A phenylalanine on a hydrophobic helix is the landmark of this site on our target, a bacterial SRPBCC family protein. Oily side chains surround it, and off to one side lies a polar patch with a lysine and an arginine.

The target sequence: MPNFSRTVTVNTDIDSAFGFLSDFRNLEKWAEGDEGELITKEPLRQGSVFKVKTHFNNKPREYNYEIIEWGPPLRVSLQASTSIFTIVDTIFLSANSKGTEVTYSVDIKYKFPFFVLGIFVGPIFNKLMDKQIKNLEAVLGPVQD

The starting design, a 71-residue minibinder with three helices: DPMFQLLAKELYDLADGFAEVIKRIKDPDRLRRYQARVASYGNQFRSHFEAGEDQKALGVLRAARASLLTE

In silico complex, binder last:
């Protein structure tokens, strides 16, 4: 199982939701503090790479996210790696009677000998996921119950 | 939320510092003891943070900095 996972249903059709979420140039529209640039050529496919810049607390960090699984309109996985960890974002989509169900999963694996950092960082990252999934829902349209 | 932003900043700065210290430790026994101390502070932080005890959680981060990043 991934370390962190959140599910929300949005009022956006599955093809449009996939196109929006799989394109990390859209991160700035819902993932506060993040922005992405496509550095490989169009169209998006397995092997496409985004340079993602994060400006958390004015301390810029930069990661190259590669699309490692490309399954429109149902699934995309993106991977970034540093000397300290590997992170994989996986987005699953499913159409239902209320809209499109989106499951955003993040798997962070620390490399030896940095395993212990996961214990320290996890609680903060968990709360960041709560905030970002709400932003995602707001941008793609909450469904009415 | 200013308190959450402060906690996150302190924690990520600590994590960066822990990574740099861990890179420098060559003795396996010293590395194991250092990792155990980081884990102990991490569990203490998690306990207070998840209970909504933000001031205590911040205190843990500052204690961890003083204890583990003075080398």
């Amino acid at each position: 199982m991934p370390n962190f996972s959140r599910t929300v249903t949005v009022n956006t059709d599955i093809d449009s939701a996939f196109g929006f979420l799989s394109d990390f140039r859209n991160l700035e529209k819902w993932a506060e503090g993040d922005e992405g640039e496509l550095i490989t050529k169009e169209p998006l496919r397995q092997g496409s790479v985004f340079k993602v810049k994060t400006h958390f607390n004015n301390k810029p960090r930069e990661y190259n996210y590669e699309i490692i699984e490309w399954g429109p309109p149902l699934r995309v996985s993106l991977q970034a790696s540093t000397s300290i960890f590997t992170i994989v974002d996986t987005i699953f989509l499913s159409a239902n009677s209320k809209g499109t169900e989106v499951t955003y999963s993040v798997d962070i694996k620390y490399k030896f000998p940095f395993f212990v950092l996961g214990i320290f960082v996890g609680p903060i990252f968990n709360k960041l996921m709560d905030k970002q999934i709400k932003n995602l829902e707001a941008v793609l349209g909450p469904v009415q119950d | 939320d200013p308190m959450f932003q402060l906690l996150a900043k302190e924690l990520y700065d600590l994590a960066d510092g822990f990574a740099e210290v861990i890179k420098r430790i060559k003795d396996p026994d010293r590395l194991r003891r250092y990792q155990a101390r980081v884990a102990s502070y991490g569990n203490q932080f998690r306990s207070h943070f998840e209970a909504g005890e933000d001031q205590k959680a911040l205190g843990v981060l500052r204690a961890a900095r003083a204890s583990l990043l003075t080398e």

That phenylalanine is the target's Phe120, and the binder meets the surface around it mostly with helices 1 and 2. Every structure and binding change here is computed, with nothing measured at the bench. Each mutant makes its swaps in the baseline, meaning the best binder so far, and is ranked against it.

## Mutant 1: Asp1

After swapping aspartate 1 to proline, does binding to the target go down?

Prediction: Yes, it goes down, so the baseline stays.

Neither residue keeps a steady hold on the target from this loop at the binder's tip. Proline removes a charge and restricts the backbone, but the contacts don't explain the drop.

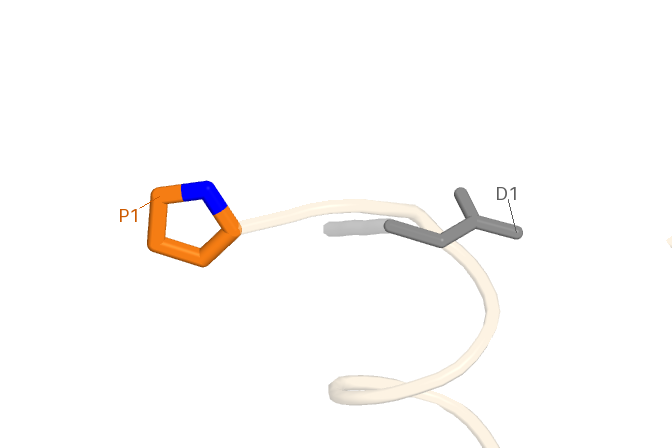
Aspartate 1 to proline, with the old binder overlaid on the new pose; close-ups show old side chains in gray, new in orange and target residues in blue, though none is near enough here. The close-ups each come from a single predicted structure, whose polar contacts are dashed; the discussion ignores those that don't recur across predictions.

## Mutant 2: Ile22 and Arg46

Consider isoleucine 22 to methionine with arginine 46 to lysine. Does the pair raise, lower or preserve binding?

Prediction: Raises it. Both swaps enter the baseline.

On helix 1, Ile22 rests against the target's Pro113 and Phe114. The longer, flexible Met22 keeps Phe114 and trades Pro113 for Val116 and Leu117. On helix 2, Lys46 meets the target's Pro123 as arginine does, and the binder's Phe45 picks up the target's Phe120. Methionine may fit its oily patch better, but neither swap is tested alone.

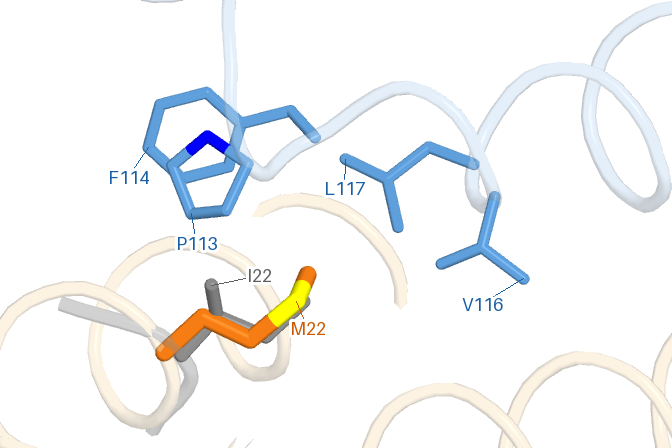
Isoleucine 22 to methionine, beside target Pro113, Phe114, Val116 and Leu117.

## Mutant 3: Phe4 and Val38

Say we swap phenylalanine 4 to tryptophan and valine 38 to isoleucine. Gain, loss or no real change in binding?

Prediction: Loss. Neither is kept.

Trp4 on helix 1 retains the target's Ile124, Lys127 and Leu128 and adds Lys131. Ile38 on helix 2 covers the target's Val116 and Phe120, just like valine. Both side chains grow, so either may crowd an already filled space.

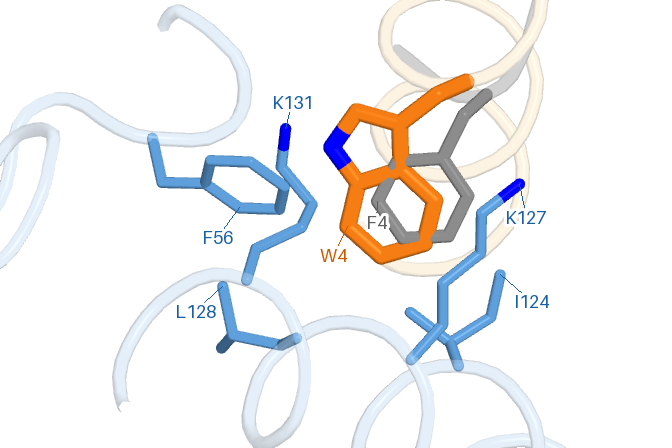
Phenylalanine 4 to tryptophan, with target Ile124, Lys127, Leu128 and Lys131.

## Mutant 4: Asp1 and Lys9

Is binding worse or better with aspartate 1 to asparagine and lysine 9 to threonine?

Prediction: Neither; it is about the same, and the baseline stands.

Asp1 only grazes the target's Lys131, and Asn1 has no lasting partner. On helix 1, Lys9 lies against the target's Asn57, while the shorter threonine just brushes Phe56, Asn57 and Asn58. That lysine contact looks dispensable.

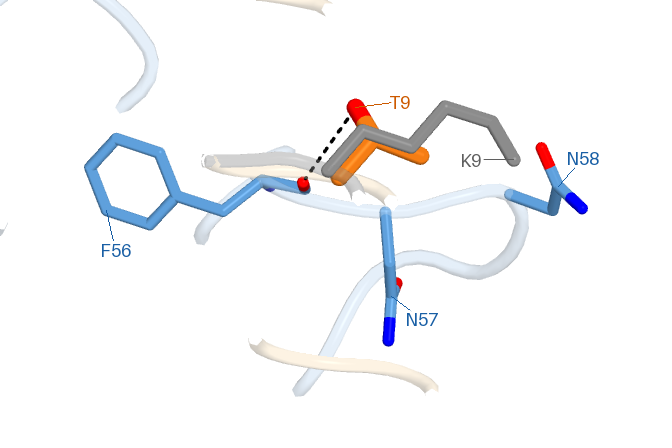
Lysine 9 to threonine, near target Phe56, Asn57 and Asn58.

## Mutant 5: Ala8 and Ala19

Does binding fall after swapping alanine 8 to tryptophan and alanine 19 to methionine?

Prediction: Yes, it falls. Both alanines stay.

These helix 1 positions reach further across the target: residue 8 adds Ile124 and Leu128 to Phe56, and residue 19 adds Leu117 to Ile84 and Phe114. Meanwhile the binder's Tyr41 and Phe45 lose the target's Phe120 and Ile124, respectively. Added bulk at either spot may prop the surfaces apart.

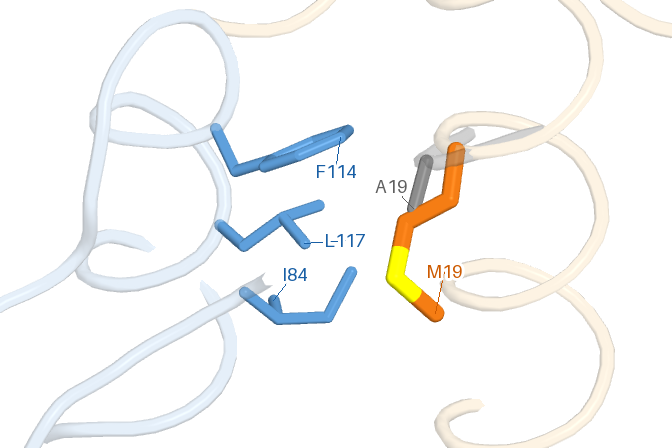
Alanine 19 to methionine, with target Ile84, Phe114 and Leu117.

## Mutant 6: Asp29

Take aspartate 29 to glutamate. Does it raise, lower or preserve binding?

Prediction: Preserves it. The baseline is unchanged.

This helix 2 position has no stable contact with the target in either form, and the charge is the same.

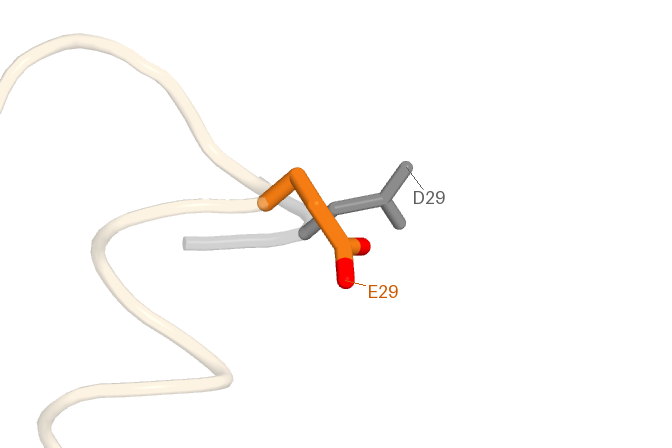
Aspartate 29 to glutamate, with no target residue close enough to draw.

## Mutant 7: Lys46

Suppose we change lysine 46 to leucine. Gain, loss or no real change in binding?

Prediction: A large loss. Lysine stays.

Both residues lean on the target's Pro123, and the binder's Tyr41 slips off the target's Phe120, which hardly accounts for so big a drop. Since arginine and lysine both serve here, this spot may prefer a long, flexible, positive side chain.

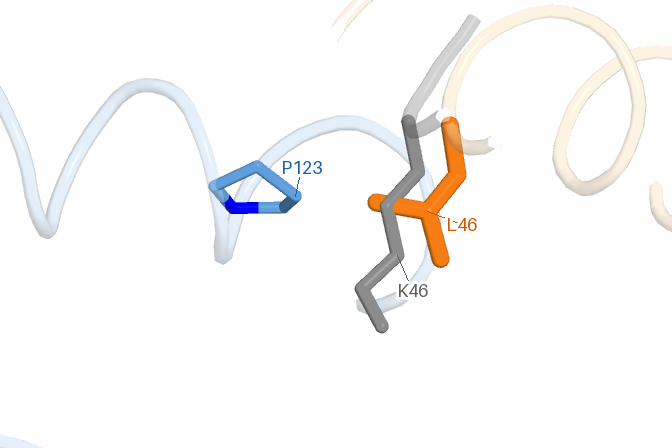
Lysine 46 to leucine, beside target Pro123.

## Mutant 8: Lys9 and Tyr41

Is binding worse or better with lysine 9 to tryptophan and tyrosine 41 to valine?

Prediction: Much worse. The pair is dropped.

Trp9 adds the target's Phe56 to the existing Asn57 contact. Val41 on helix 2 still reaches the target's Phe120, but the binder's Leu14 and Phe45 both lose that ring. Looser packing around Phe120 is a plausible cause, and either swap could be responsible.

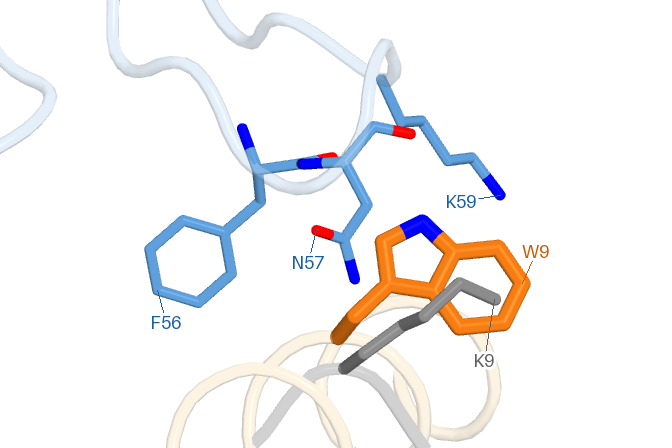
Lysine 9 to tryptophan, with target Phe56, Asn57 and Lys59.

## Mutant 9: Gly42

After swapping glycine 42 to isoleucine, does binding go down?

Prediction: Yes, it goes down. Glycine stays.

Gly42 on helix 2 skims the target's Ile119 and Phe120. Isoleucine meets Val116 instead, and the whole binder shifts: its residues 4, 7 and 8 move onto Phe120, while its Phe4 leaves the target's Ile124 and Lys127. The original pose probably has no room for a branched side chain here.

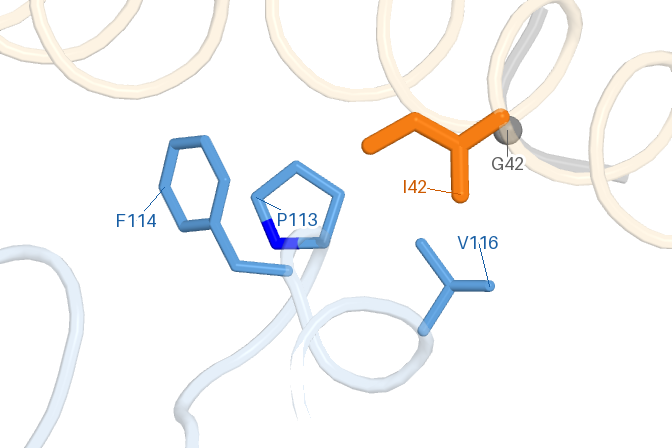
Glycine 42 to isoleucine, with the old binder overlaid on the new pose near target Pro113, Phe114 and Val116.

## Mutant 10: Leu7

Consider leucine 7 to valine. Is binding raised, lowered or preserved?

Prediction: Preserved. The baseline keeps leucine.

From helix 1, either side chain only brushes the target's Ile124. The binder's Phe45 gains the target's Pro123 and its Tyr41 loses the target's Phe120, with little apparent net effect.

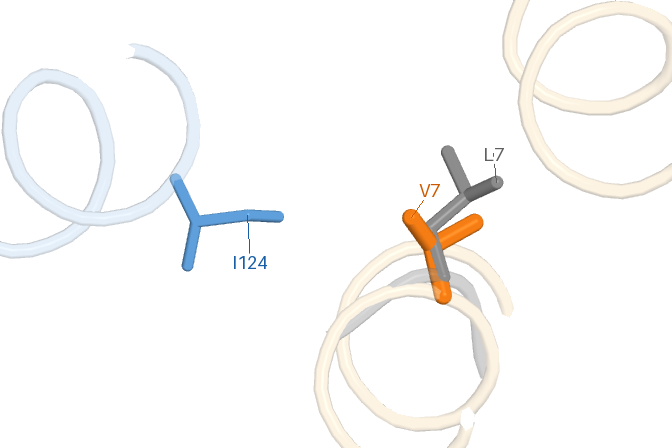
Leucine 7 to valine, near target Ile124.

## Mutant 11: Phe4 and Leu11

Say we swap phenylalanine 4 to tyrosine and leucine 11 to tyrosine. Gain, loss or no real change in binding?

Prediction: Loss. Neither carries forward.

Tyr4 hydrogen-bonds to the backbone of the target's Ile124 but gives up Leu128. Tyr11 on helix 1 keeps leucine's target partners, Phe120, Val121 and Ile124, while the binder's Leu14 and Tyr41 lose Phe120. A large ring with a polar tip may suit this oily patch poorly, though the two swaps can't be separated.

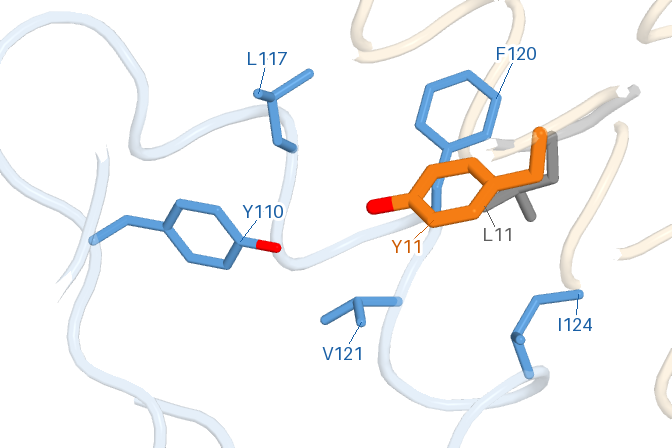
Leucine 11 to tyrosine, among target Tyr110, Leu117, Phe120, Val121 and Ile124.

## Mutant 12: Lys9 and Ala19

Is binding worse or better with lysine 9 to threonine and alanine 19 to phenylalanine?

Prediction: Far worse. The baseline holds.

Thr9 stays against the target's Asn57 and adds a hydrogen bond to it. Phe19 touches the target's Ile84 and Phe114 as alanine does, but the binder's Lys23 loses Phe114. Thr9 is tolerated in mutant 4, so suspicion falls on the bulky Phe19, although it is never tried alone.

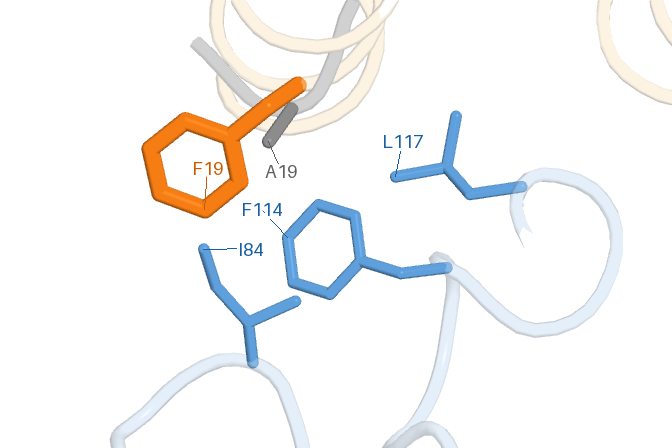
Alanine 19 to phenylalanine, with target Ile84, Phe114 and Leu117.

## Mutant 13: Tyr41

Does binding drop after swapping tyrosine 41 to tryptophan?

Prediction: No, it stays level, and tyrosine remains.

Either ring rests on the target's Phe120. The larger one seems to fit, but finds no new partner.

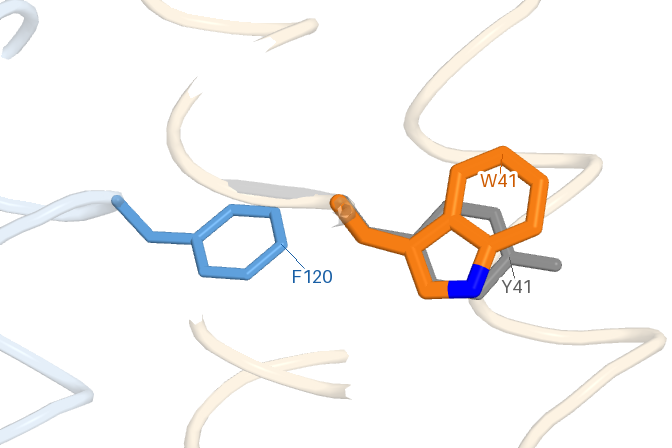
Tyrosine 41 to tryptophan, beside target Phe120.

## Mutant 14: Ile25

Take isoleucine 25 to methionine. Does it raise, lower or preserve binding?

Prediction: Preserves it. The swap isn't kept.

One hydrophobic residue replaces another in a binder loop, and neither settles against the target.

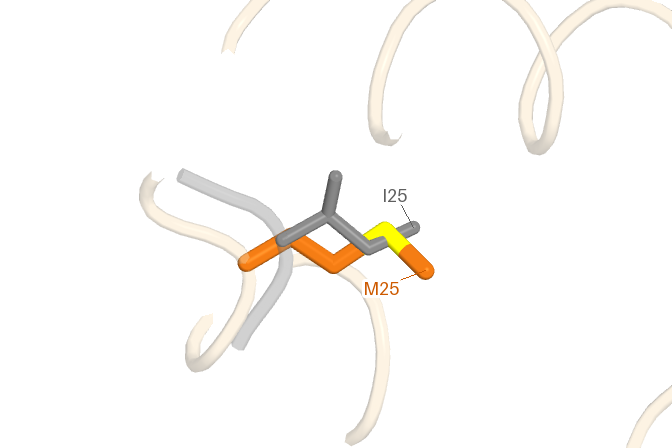
Isoleucine 25 to methionine, with no target residue within drawing range.

## Mutant 15: Tyr12

Suppose we change tyrosine 12 to aspartate. Gain, loss or no real change in binding?

Prediction: Gain. Asp12 joins the baseline.

On helix 1, Tyr12 lies against the target's Phe56, Val121 and Ile124. Aspartate exchanges that packing for salt bridges to the target's Lys59 and Arg61. Elsewhere, the binder's Met22 gains the target's Pro113 and its Ala19 loses the target's Ile84. With the binder's Asp13 and Asp16 nearby, an acidic cluster now faces the basic patch, and that charge match appears to be worth more than the ring.

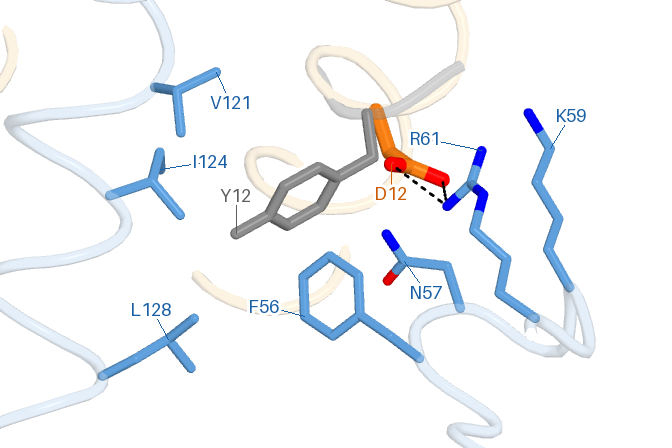
Tyrosine 12 to aspartate, with target Phe56, Lys59, Arg61, Val121 and Ile124.

## Mutant 16: Leu11

Is binding worse or better with leucine 11 to valine?

Prediction: Better. Val11 is carried forward.

Valine keeps the same target partners, Phe120, Val121 and Ile124. Its neighbors change: the binder's Ala8 reaches Ile124, and Asp12 now touches and hydrogen-bonds to the target's Asn57. The shorter side chain may let helix 1 sit closer, which also fits the setback with the bulky Tyr11 in mutant 11.

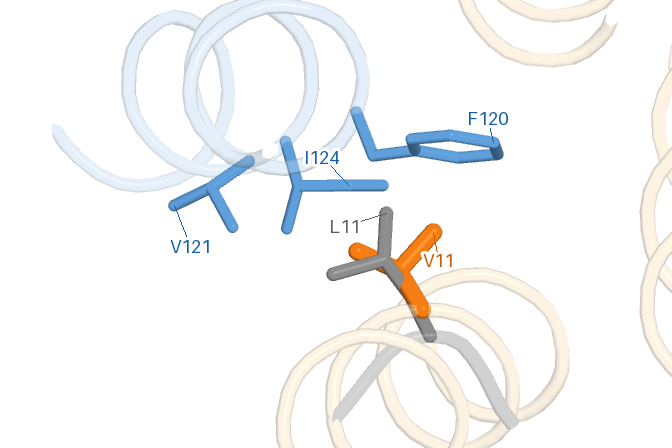
Leucine 11 to valine, against target Phe120, Val121 and Ile124.

## Mutant 17: Phe18 and Glu50

After swapping phenylalanine 18 to asparagine and glutamate 50 to leucine, does binding go down?

Prediction: No, it stays about level. The baseline is unchanged.

Asn18 on helix 1 keeps the target's Leu117 but loses Phe120. On helix 2, Leu50 gives up glutamate's faint touch on the target's Pro123. The binder's Ala8 and Phe45 also let go of Ile124 and Pro123, respectively. The contacts don't explain why these losses cost so little.

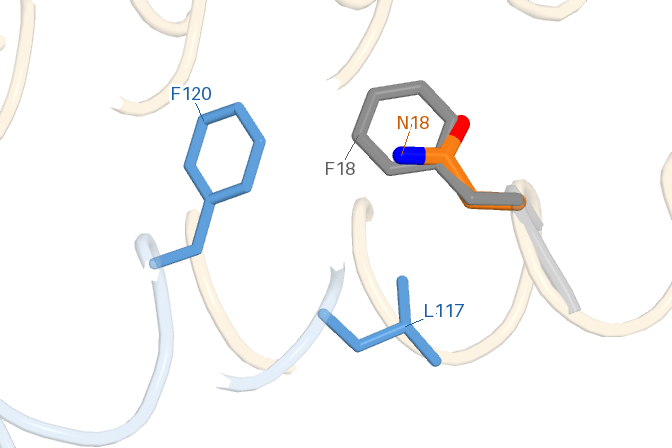
Phenylalanine 18 to asparagine, near target Leu117 and Phe120.

## Mutant 18: Phe45 and Phe49

Consider phenylalanine 45 to histidine with phenylalanine 49 to lysine. Does the pair raise, lower or preserve binding?

Prediction: Lowers it sharply. Both phenylalanines stay.

Together these helix 2 rings cover the target's Phe120, Pro123, Ile124 and Lys127. His45 scarcely reaches Phe120, and Lys49 holds only Pro123. Losing that hydrophobic cover probably explains the drop, though each swap's share is unknown.

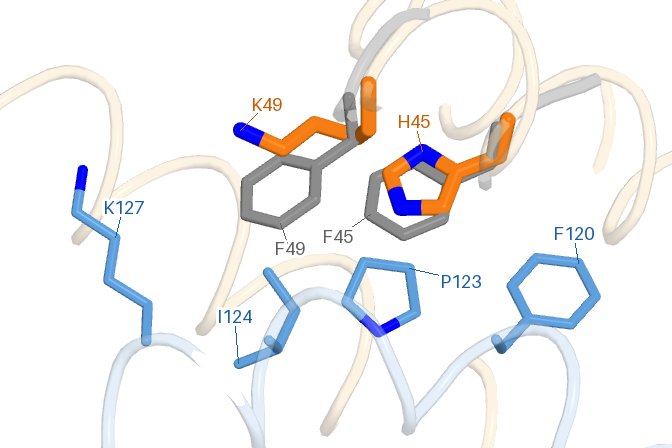
Phenylalanine 45 to histidine and phenylalanine 49 to lysine, with target Phe120, Pro123, Ile124 and Lys127.

## What this target wants

The best design is mutant 16, which carries Val11, Asp12, Met22 and Lys46. It ranks far above the start, and its interface is predicted with confidence.

Its sequence: DPMFQLLAKEVDDLADGFAEVMKRIKDPDRLRRYQARVASYGNQFKSHFEAGEDQKALGVLRAARASLLTE

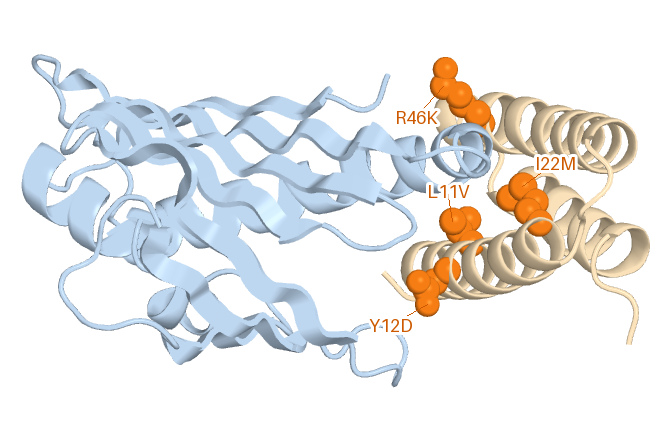
The final complex, with the target pale blue, the binder pale orange and side chains that differ from the start as orange spheres.

The predictions favor a snug hydrophobic face over the target's Phe120, Pro123 and Ile124, supplied by the binder's Phe4, Val11, Val38, Phe45 and Phe49. Beside it, they favor acid against base: Asp12 joins Asp13 and Asp16 opposite the target's Lys59 and Arg61. They also favor, as a pair, a flexible Met22 by the target's Phe114 and a long, positive Lys46 over its Pro123.

Extra bulk is the main thing to avoid. Mutants that enlarge binder positions 4, 8, 11, 19, 38 or 42 all have weaker predicted binding, though only position 42 is enlarged alone. Leucine at 46 and polar replacements for the Phe45 and Phe49 pair fare worse still. The modelled preference is for small residues where the binder comes closest, aromatic cover along the target's helix, and negative charge facing its basic patch.